Designing a minibinder against a bacterial DRTGG domain-containing protein

A serine in the first turn of a helix, offering both its hydroxyl and its backbone for hydrogen bonding, stood out among the nonpolar residues around it. It belonged to the target, a bacterial DRTGG domain-containing protein, of which the sequence here may be a single domain. All structures and effects on binding below were computed, and are plausible estimates rather than measurements.

Target: MVLKDVLALLDGELLTPASPPEVVFPKVFASDLMSDVLTSAEPGSLLLTGLANSHVVCTCSVADLTGVVFVQGKRPAPDVVSEAQSKNLPLIATKMTMFEACSRIAGFIQGGGHAHR

Starting binder: SPARRAEPMNDLVKLLAGMARGEEDREVIKEVIKLAIAKGREGSLEAKRRALRVIRNSNLDYDTKGTLRVLLREVRRENAENAEAALKKYLGQ

The two are predicted to dock like this:
Amino acid sequence: MVLKDVLALLDGELLTPASPPEVVFPKVFASDLMSDVLTSAEPGSLLLTGLANSHVVCTCSVADLTGVVFVQGKRPAPDVVSEAQSKNLPLIATKMTMFEACSRIAGFIQGGGHAHR
Amino acid sequence: SPARRAEPMNDLVKLLAGMARGEEDREVIKEVIKLAIAKGREGSLEAKRRALRVIRNSNLDYDTKGTLRVLLREVRRENAENAEAALKKYLGQ
């Protein structure tokens, strides 16, 4: 699954315009708790979260995450976007709920490994 | 690799500093990090037990408490100097 797929799938807005559309997300993790991310997210995961705060970029650095989707129309402050751009961390916003976003990604992953082969 | 572990410790302390909601949180976070450094340098079970009690009895939110437990687990002898440098840098004296 690549950044271009995520944007189309979630009707997403790319907040980090320099991010290449070919950035690969091999795994996905959904949580509003940074401690759960640090404990349980696999390295390389795309994070889905309802928390648009300044901690997200630092958490991704510690957990070795490859991108973030902010659900429910949440948007990080401009300084968080600037920090993410400097670290080549893709940030995406969607108006979809966490449940809807997770359902669409899960359907794509299963369909991509199933329907397109 | 050891080099990758050094950078994650700095970022973990930075994260915890940013999670503080005020001075009370900041002081608890500093105390726990100091105890974690003592545990890592000396193998002190007493420092570890005290750190866990401080976390449990604090008014820190759930996510900050969990993140401190991660730090307490991850500070070891080989990264204790990095943790101490990060403590001074992000949480000051």
């Amino acid at each position: 699954m690549v950044l271009k797929d995520v944007l189309a799938l979630l009707d997403g807005e790319l907040l980090t315009p320099a991010s290449p559309p070919e950035v690969v997300f091999p795994k996905v993790f959904a949580s509003d708790l940074m401690s759960d991310v640090l404990t349980s997210a696999e390295p390389g995961s795309l994070l889905l979260t309802g928390l648009a705060n300044s901690h997200v970029v630092c958490t991704c650095s510690v957990a070795d995450l490859t991108g973030v989707v902010f659900v429910q129309g949440k948007r990080p402050a401009p300084d968080v976007v600037s920090e993410a751009q400097s670290k080549n961390l893709p940030l995406i916003a969607t108006k979809m709920t966490m449940f809807e976003a997770c359902s669409r990604i899960a359907g794509f992953i299963q369909g991509g490994g199933h329907a397109h082969r | 690799s050891p080099a990758r572990r050094a950078e994650p410790m700095n970022d973990l302390v930075k994260l915890l500093a940013g999670m503080a909601r005020g001075e009370e949180d900041r002081e608890v976070i500093k105390e726990v990090i100091k105890l974690a450094i003592a545990k890592g340098r000396e193998g002190s079970l007493e420092a570890k037990r005290r750190a866990l009690r401080v976390i449990r009895n604090s008014n820190l939110d759930y996510d900050t408490k969990g993140t401190l437990r991660v730090l307490l687990r991850e500070v070891r002898r080989e990264n204790a100097e990095n943790a101490e440098a990060a403590l001074k840098k992000y949480l000051g004296q």

The binder met the target with two helices. On helix 4, D63 lay against target L33 and M34 and hydrogen bonded to the backbone of M34 and S35 and to the S35 side chain, while binder Y62 rested on L33. On helix 1, D11 hydrogen bonded to target S61, and K14 lay against target C58 and formed a salt bridge with E83. Binder L15, G18 and M19 gathered around target H55.

The first design combined L12D with D63K and was strongly disfavored by the calculation. It could not be placed reliably on the target. Binder L12 had grazed target L38 and V62, nonpolar neighbors ill suited to aspartate, while lysine reversed the charge of the hydrogen-bonding D63. Either mutation could have been responsible.

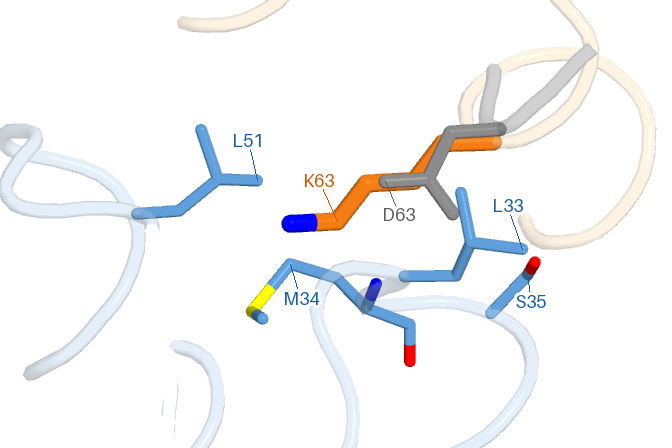
D63K laid onto the earlier design's pose, with the old side chain gray, the new one orange, and target L33, M34, S35 and L51 blue. These views use one predicted model apiece and draw its polar contacts as dashes; the text follows the consensus of the predictions, so the two can differ.

Pairing L12F with D63E was disfavored relative to the starting binder, and again gave no dependable binding arrangement. Both mutations kept the character of the original side chain while adding size, which suggested a problem of fit without locating it.

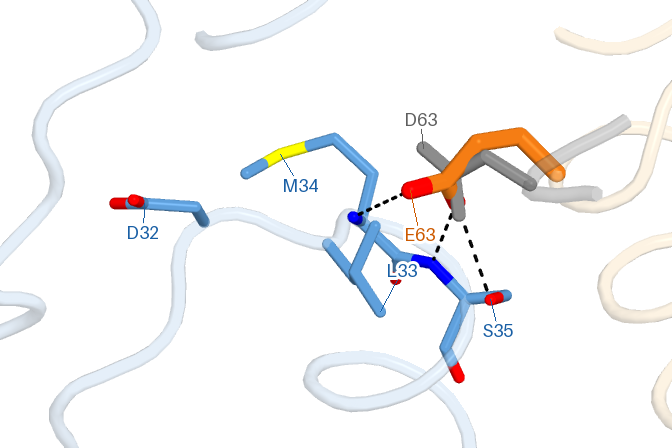
D63E beside target D32, L33, M34 and S35.

The calculation strongly disfavored T67W, on helix 4. The threonine had only brushed target S35 and L38, and with tryptophan the binder's position became uncertain. The large indole ring probably needed more room than was available.

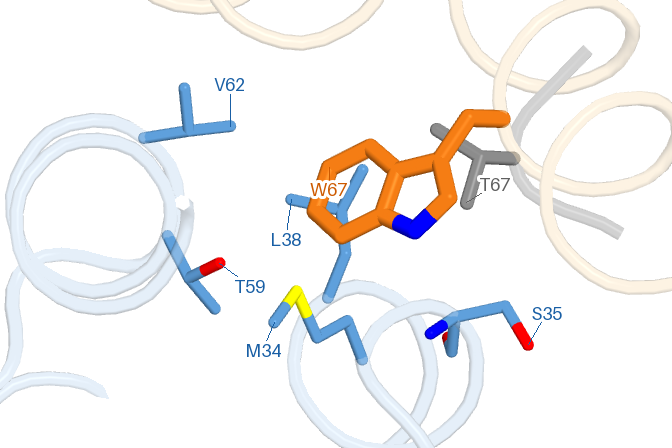
T67W with target M34, S35, L38, T59 and V62.

T67V was favored and became the running best. Valine resembles threonine in size but carries a methyl in place of the hydroxyl. Light contact gave way to packing against target M34, S35 and L38, suggesting that a compact nonpolar group suited this largely hydrophobic patch.

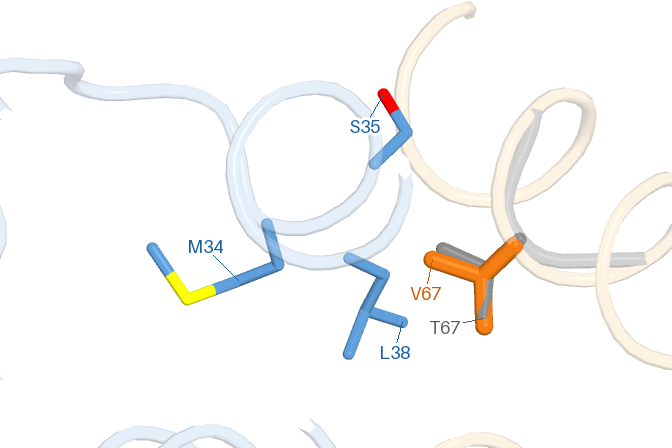
T67V beside target M34, S35 and L38.

At the same position, V67Q was strongly disfavored. No reliable complex emerged to replace the one in which valine met target M34, S35 and L38. Glutamine is longer and polar, and its amide was presumably a poor match for the methionine and leucine.

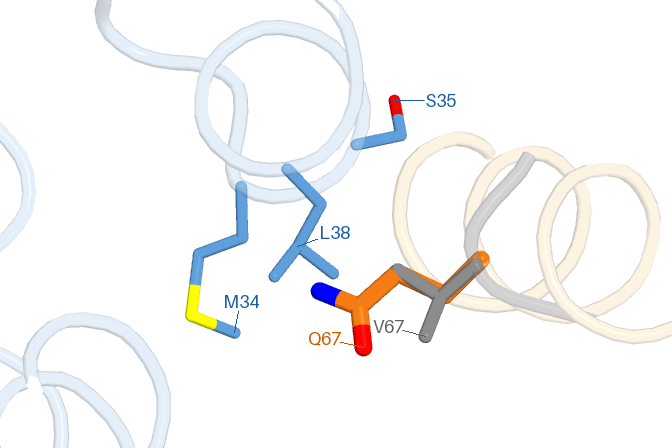
V67Q near target M34, S35 and L38.

D63E, now made alone on the running best, was strongly disfavored and left the binder without a dependable placement. Glutamate kept the charge and added only a methylene. Aspartate often caps the start of a helix by accepting backbone hydrogen bonds, and the extra length probably spoiled that geometry at target M34 and S35.

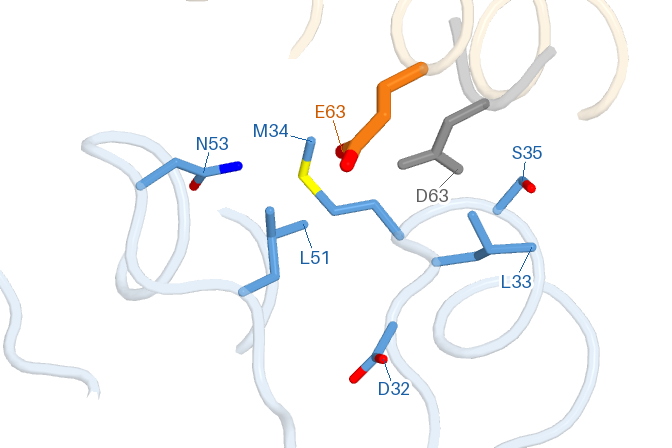
D63E with target D32, L33, M34, S35, L51 and N53.

The next design carried G66Y, which the calculation strongly disfavored. This helix 4 glycine had just reached target S35, and the tyrosine variant could not be positioned with confidence. Having no side chain may have let the helix approach closely.

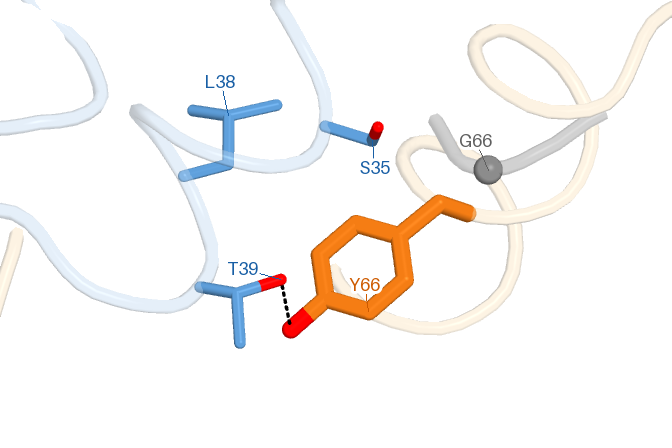
G66Y near target S35, L38 and T39.

Together, E31A and V67I were disfavored. Isoleucine met target M34, S35 and L38 as valine had, and binder position 31, on helix 2, had no lasting target contact in either form. Elsewhere, binder K14 lost its salt bridge to target E83. The added bulk might have shifted the binder, but the two mutations could not be separated.

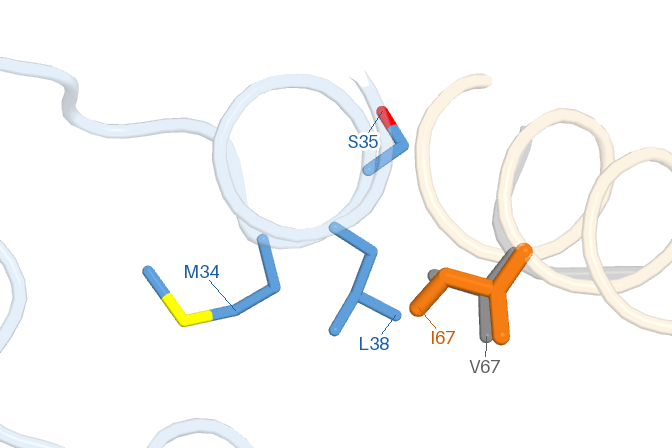
V67I beside target M34, S35 and L38.

P8K, on helix 1, was strongly favored by the calculation and joined T67V in the running best. Proline had merely skimmed target V62, whereas lysine formed a salt bridge with target D64. Binder R4 also gained a salt bridge to D64 and a hydrogen bond to the backbone of target S61. The new positive charge apparently helped anchor this end of the helix at the acidic loop residue, and removing proline may have steadied the helix too.

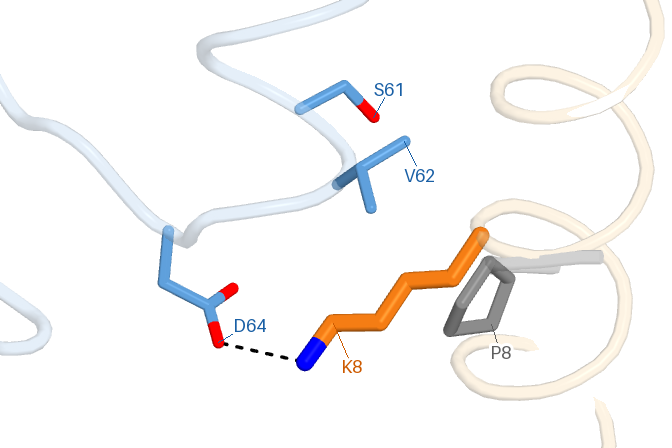
P8K with target S61, V62 and D64.

The calculation disfavored K8R. Arginine kept the charge but, instead of pairing with target D64, lay against V62 and hydrogen bonded to its backbone. Binder R4 lost its hydrogen bond to target S61, and binder D11 its packing there. The shape of the charged group therefore seemed to matter as well.

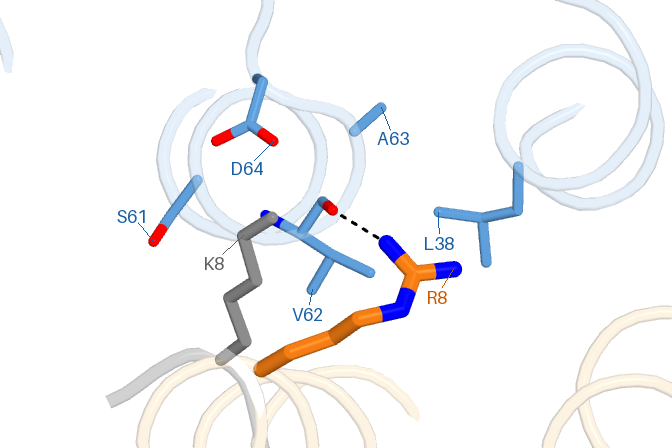
K8R near target L38, S61, V62, A63 and D64.

A design with L68A and Y90H was favored, and both mutations were carried forward. Neither binder position, on helices 4 and 5 respectively, touched the target consistently before or after, although binder L15 gained packing against target T59. The effect may have been indirect, and the contacts did not reveal its cause.

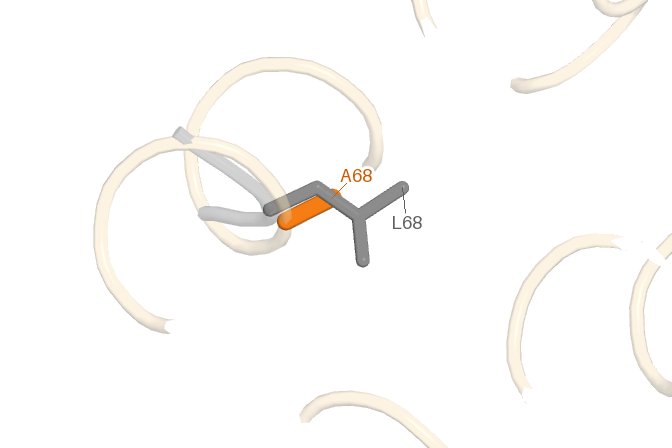
L68A, with no target residue close enough to be drawn.

G66P was strongly disfavored against this new running best. Proline pressed on target S35, which glycine had only grazed, but binder V67 lost contact with target M34. As with tyrosine, added bulk probably obstructed a close approach, and proline also tends to distort helices.

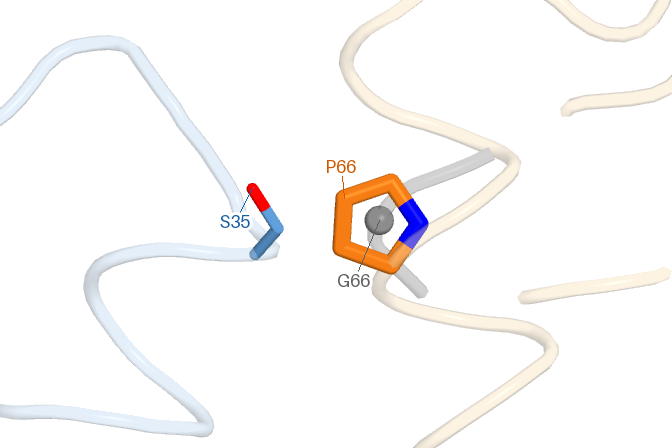
G66P beside target S35.

The calculation strongly disfavored K8L combined with D63G, finding no trustworthy arrangement of the complex. Leucine could not form the salt bridge to target D64, and glycine had no carboxylate to offer target M34 and S35. Both helices thus gave up polar anchors, and the share of each mutation was unknown.

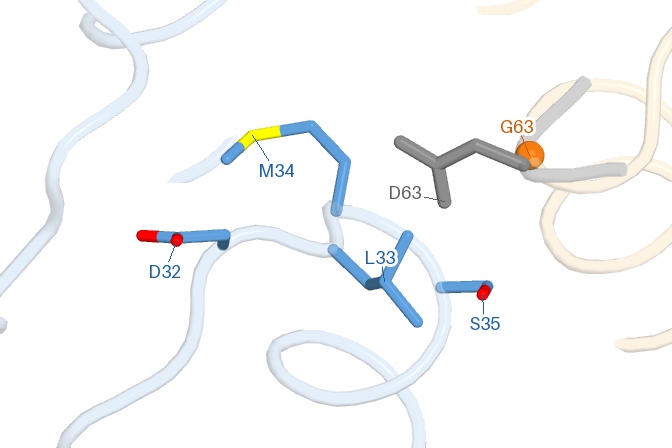
D63G with target D32, L33, M34 and S35.

D11E with L12F was neither favored nor disfavored, so the running best stood. Glutamate kept the packing on target S61 and the salt bridge to target K87 that D11 had by then acquired, but lost the hydrogen bond to S61 and approached the like charge of target E83. Phenylalanine reached target L38 as well as V62, and binder L15 gained contact with target C58. Better packing may have offset poorer polar interactions.

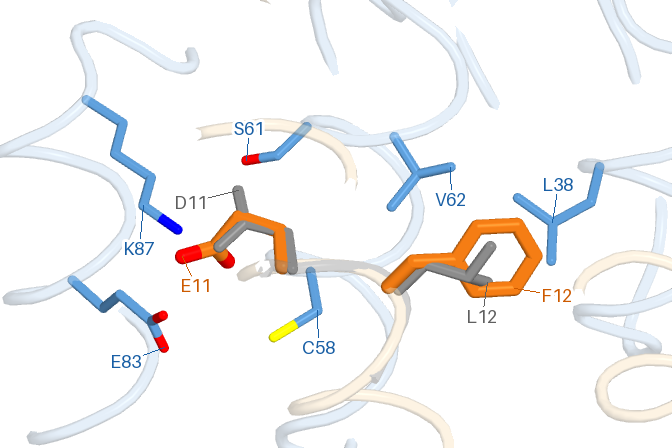
D11E and L12F with target L38, C58, S61, V62, E83 and K87.

K8F was disfavored by the calculation. The ring rested on target V62 but could not replace the salt bridge to D64. Binder R4 and D11 also lost their bridges to target D64 and K87, respectively. A backbone hydrogen bond regained between binder G18 and target H55 apparently did not compensate.

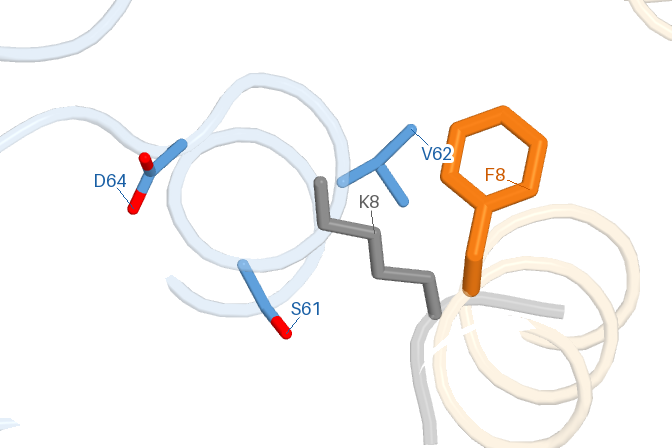
K8F near target S61, V62 and D64.

On helix 4, Y62F left the calculation essentially indifferent and was not kept. Either ring lay against target L33, suggesting that the tyrosine hydroxyl contributed little.

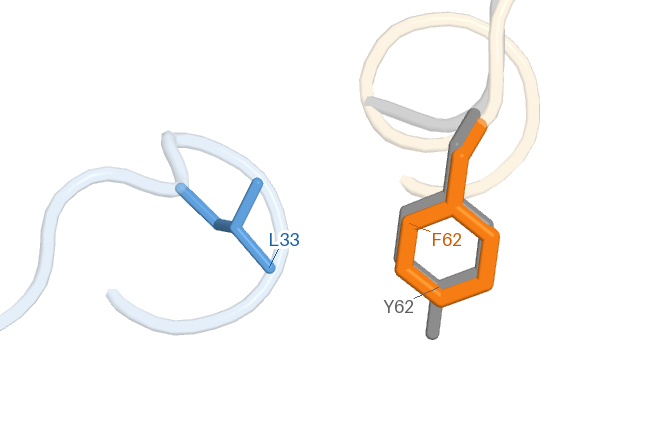
Y62F beside target L33.

Its neighbor was changed by D63Y, which was strongly disfavored. Tyrosine still touched target L33 but lost the packing on M34 and the hydrogen bonds to M34 and S35. Binder L15, Y62 and V67 also lost contact with target T59, L33 and M34, respectively. The small aspartate thus appeared to help seat both helices.

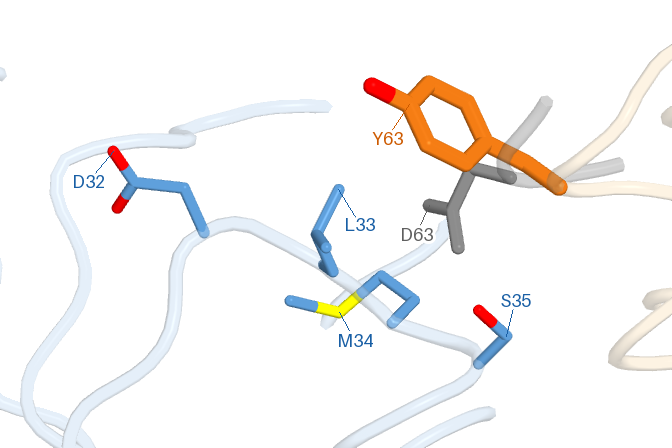
D63Y with target D32, L33, M34 and S35.

The best design overall carried P8K, T67V, L68A and Y90H. It was strongly favored over the starting binder, and its interface was predicted with confidence.

Final binder: SPARRAEKMNDLVKLLAGMARGEEDREVIKEVIKLAIAKGREGSLEAKRRALRVIRNSNLDYDTKGVARVLLREVRRENAENAEAALKKHLGQ

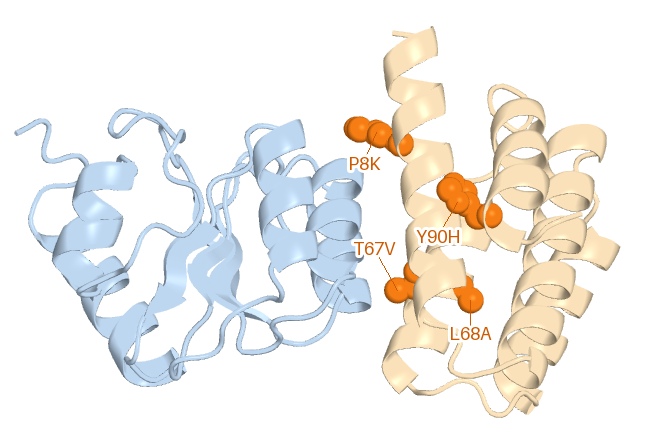
The whole final complex, with the target pale blue, the binder pale orange and side chains that differ from the start as orange spheres.

The predictions favored a binder with polar anchors on either side of a nonpolar patch. On helix 4, this meant aspartate at 63 to hydrogen bond with target M34 and S35, glycine at 66, and a compact valine at 67 against target M34, S35 and L38. Tyrosine or phenylalanine served at 62 beside target L33, and binder V70 added packing on target L38. On helix 1, lysine was preferred at 8, joining R4 at target D64. Binder D11 and K14 paired with target K87 and E83, while binder L12, L15 and M19 covered target V62, T59 and H55.

The predictions argued against replacing binder D63, even with glutamate, against tyrosine or proline at 66, against bulky or polar side chains at 67, and against residues at 8 that gave up the salt bridge. Matching charge alone was not enough, since at both anchors the calculation also distinguished the length and shape of the side chain.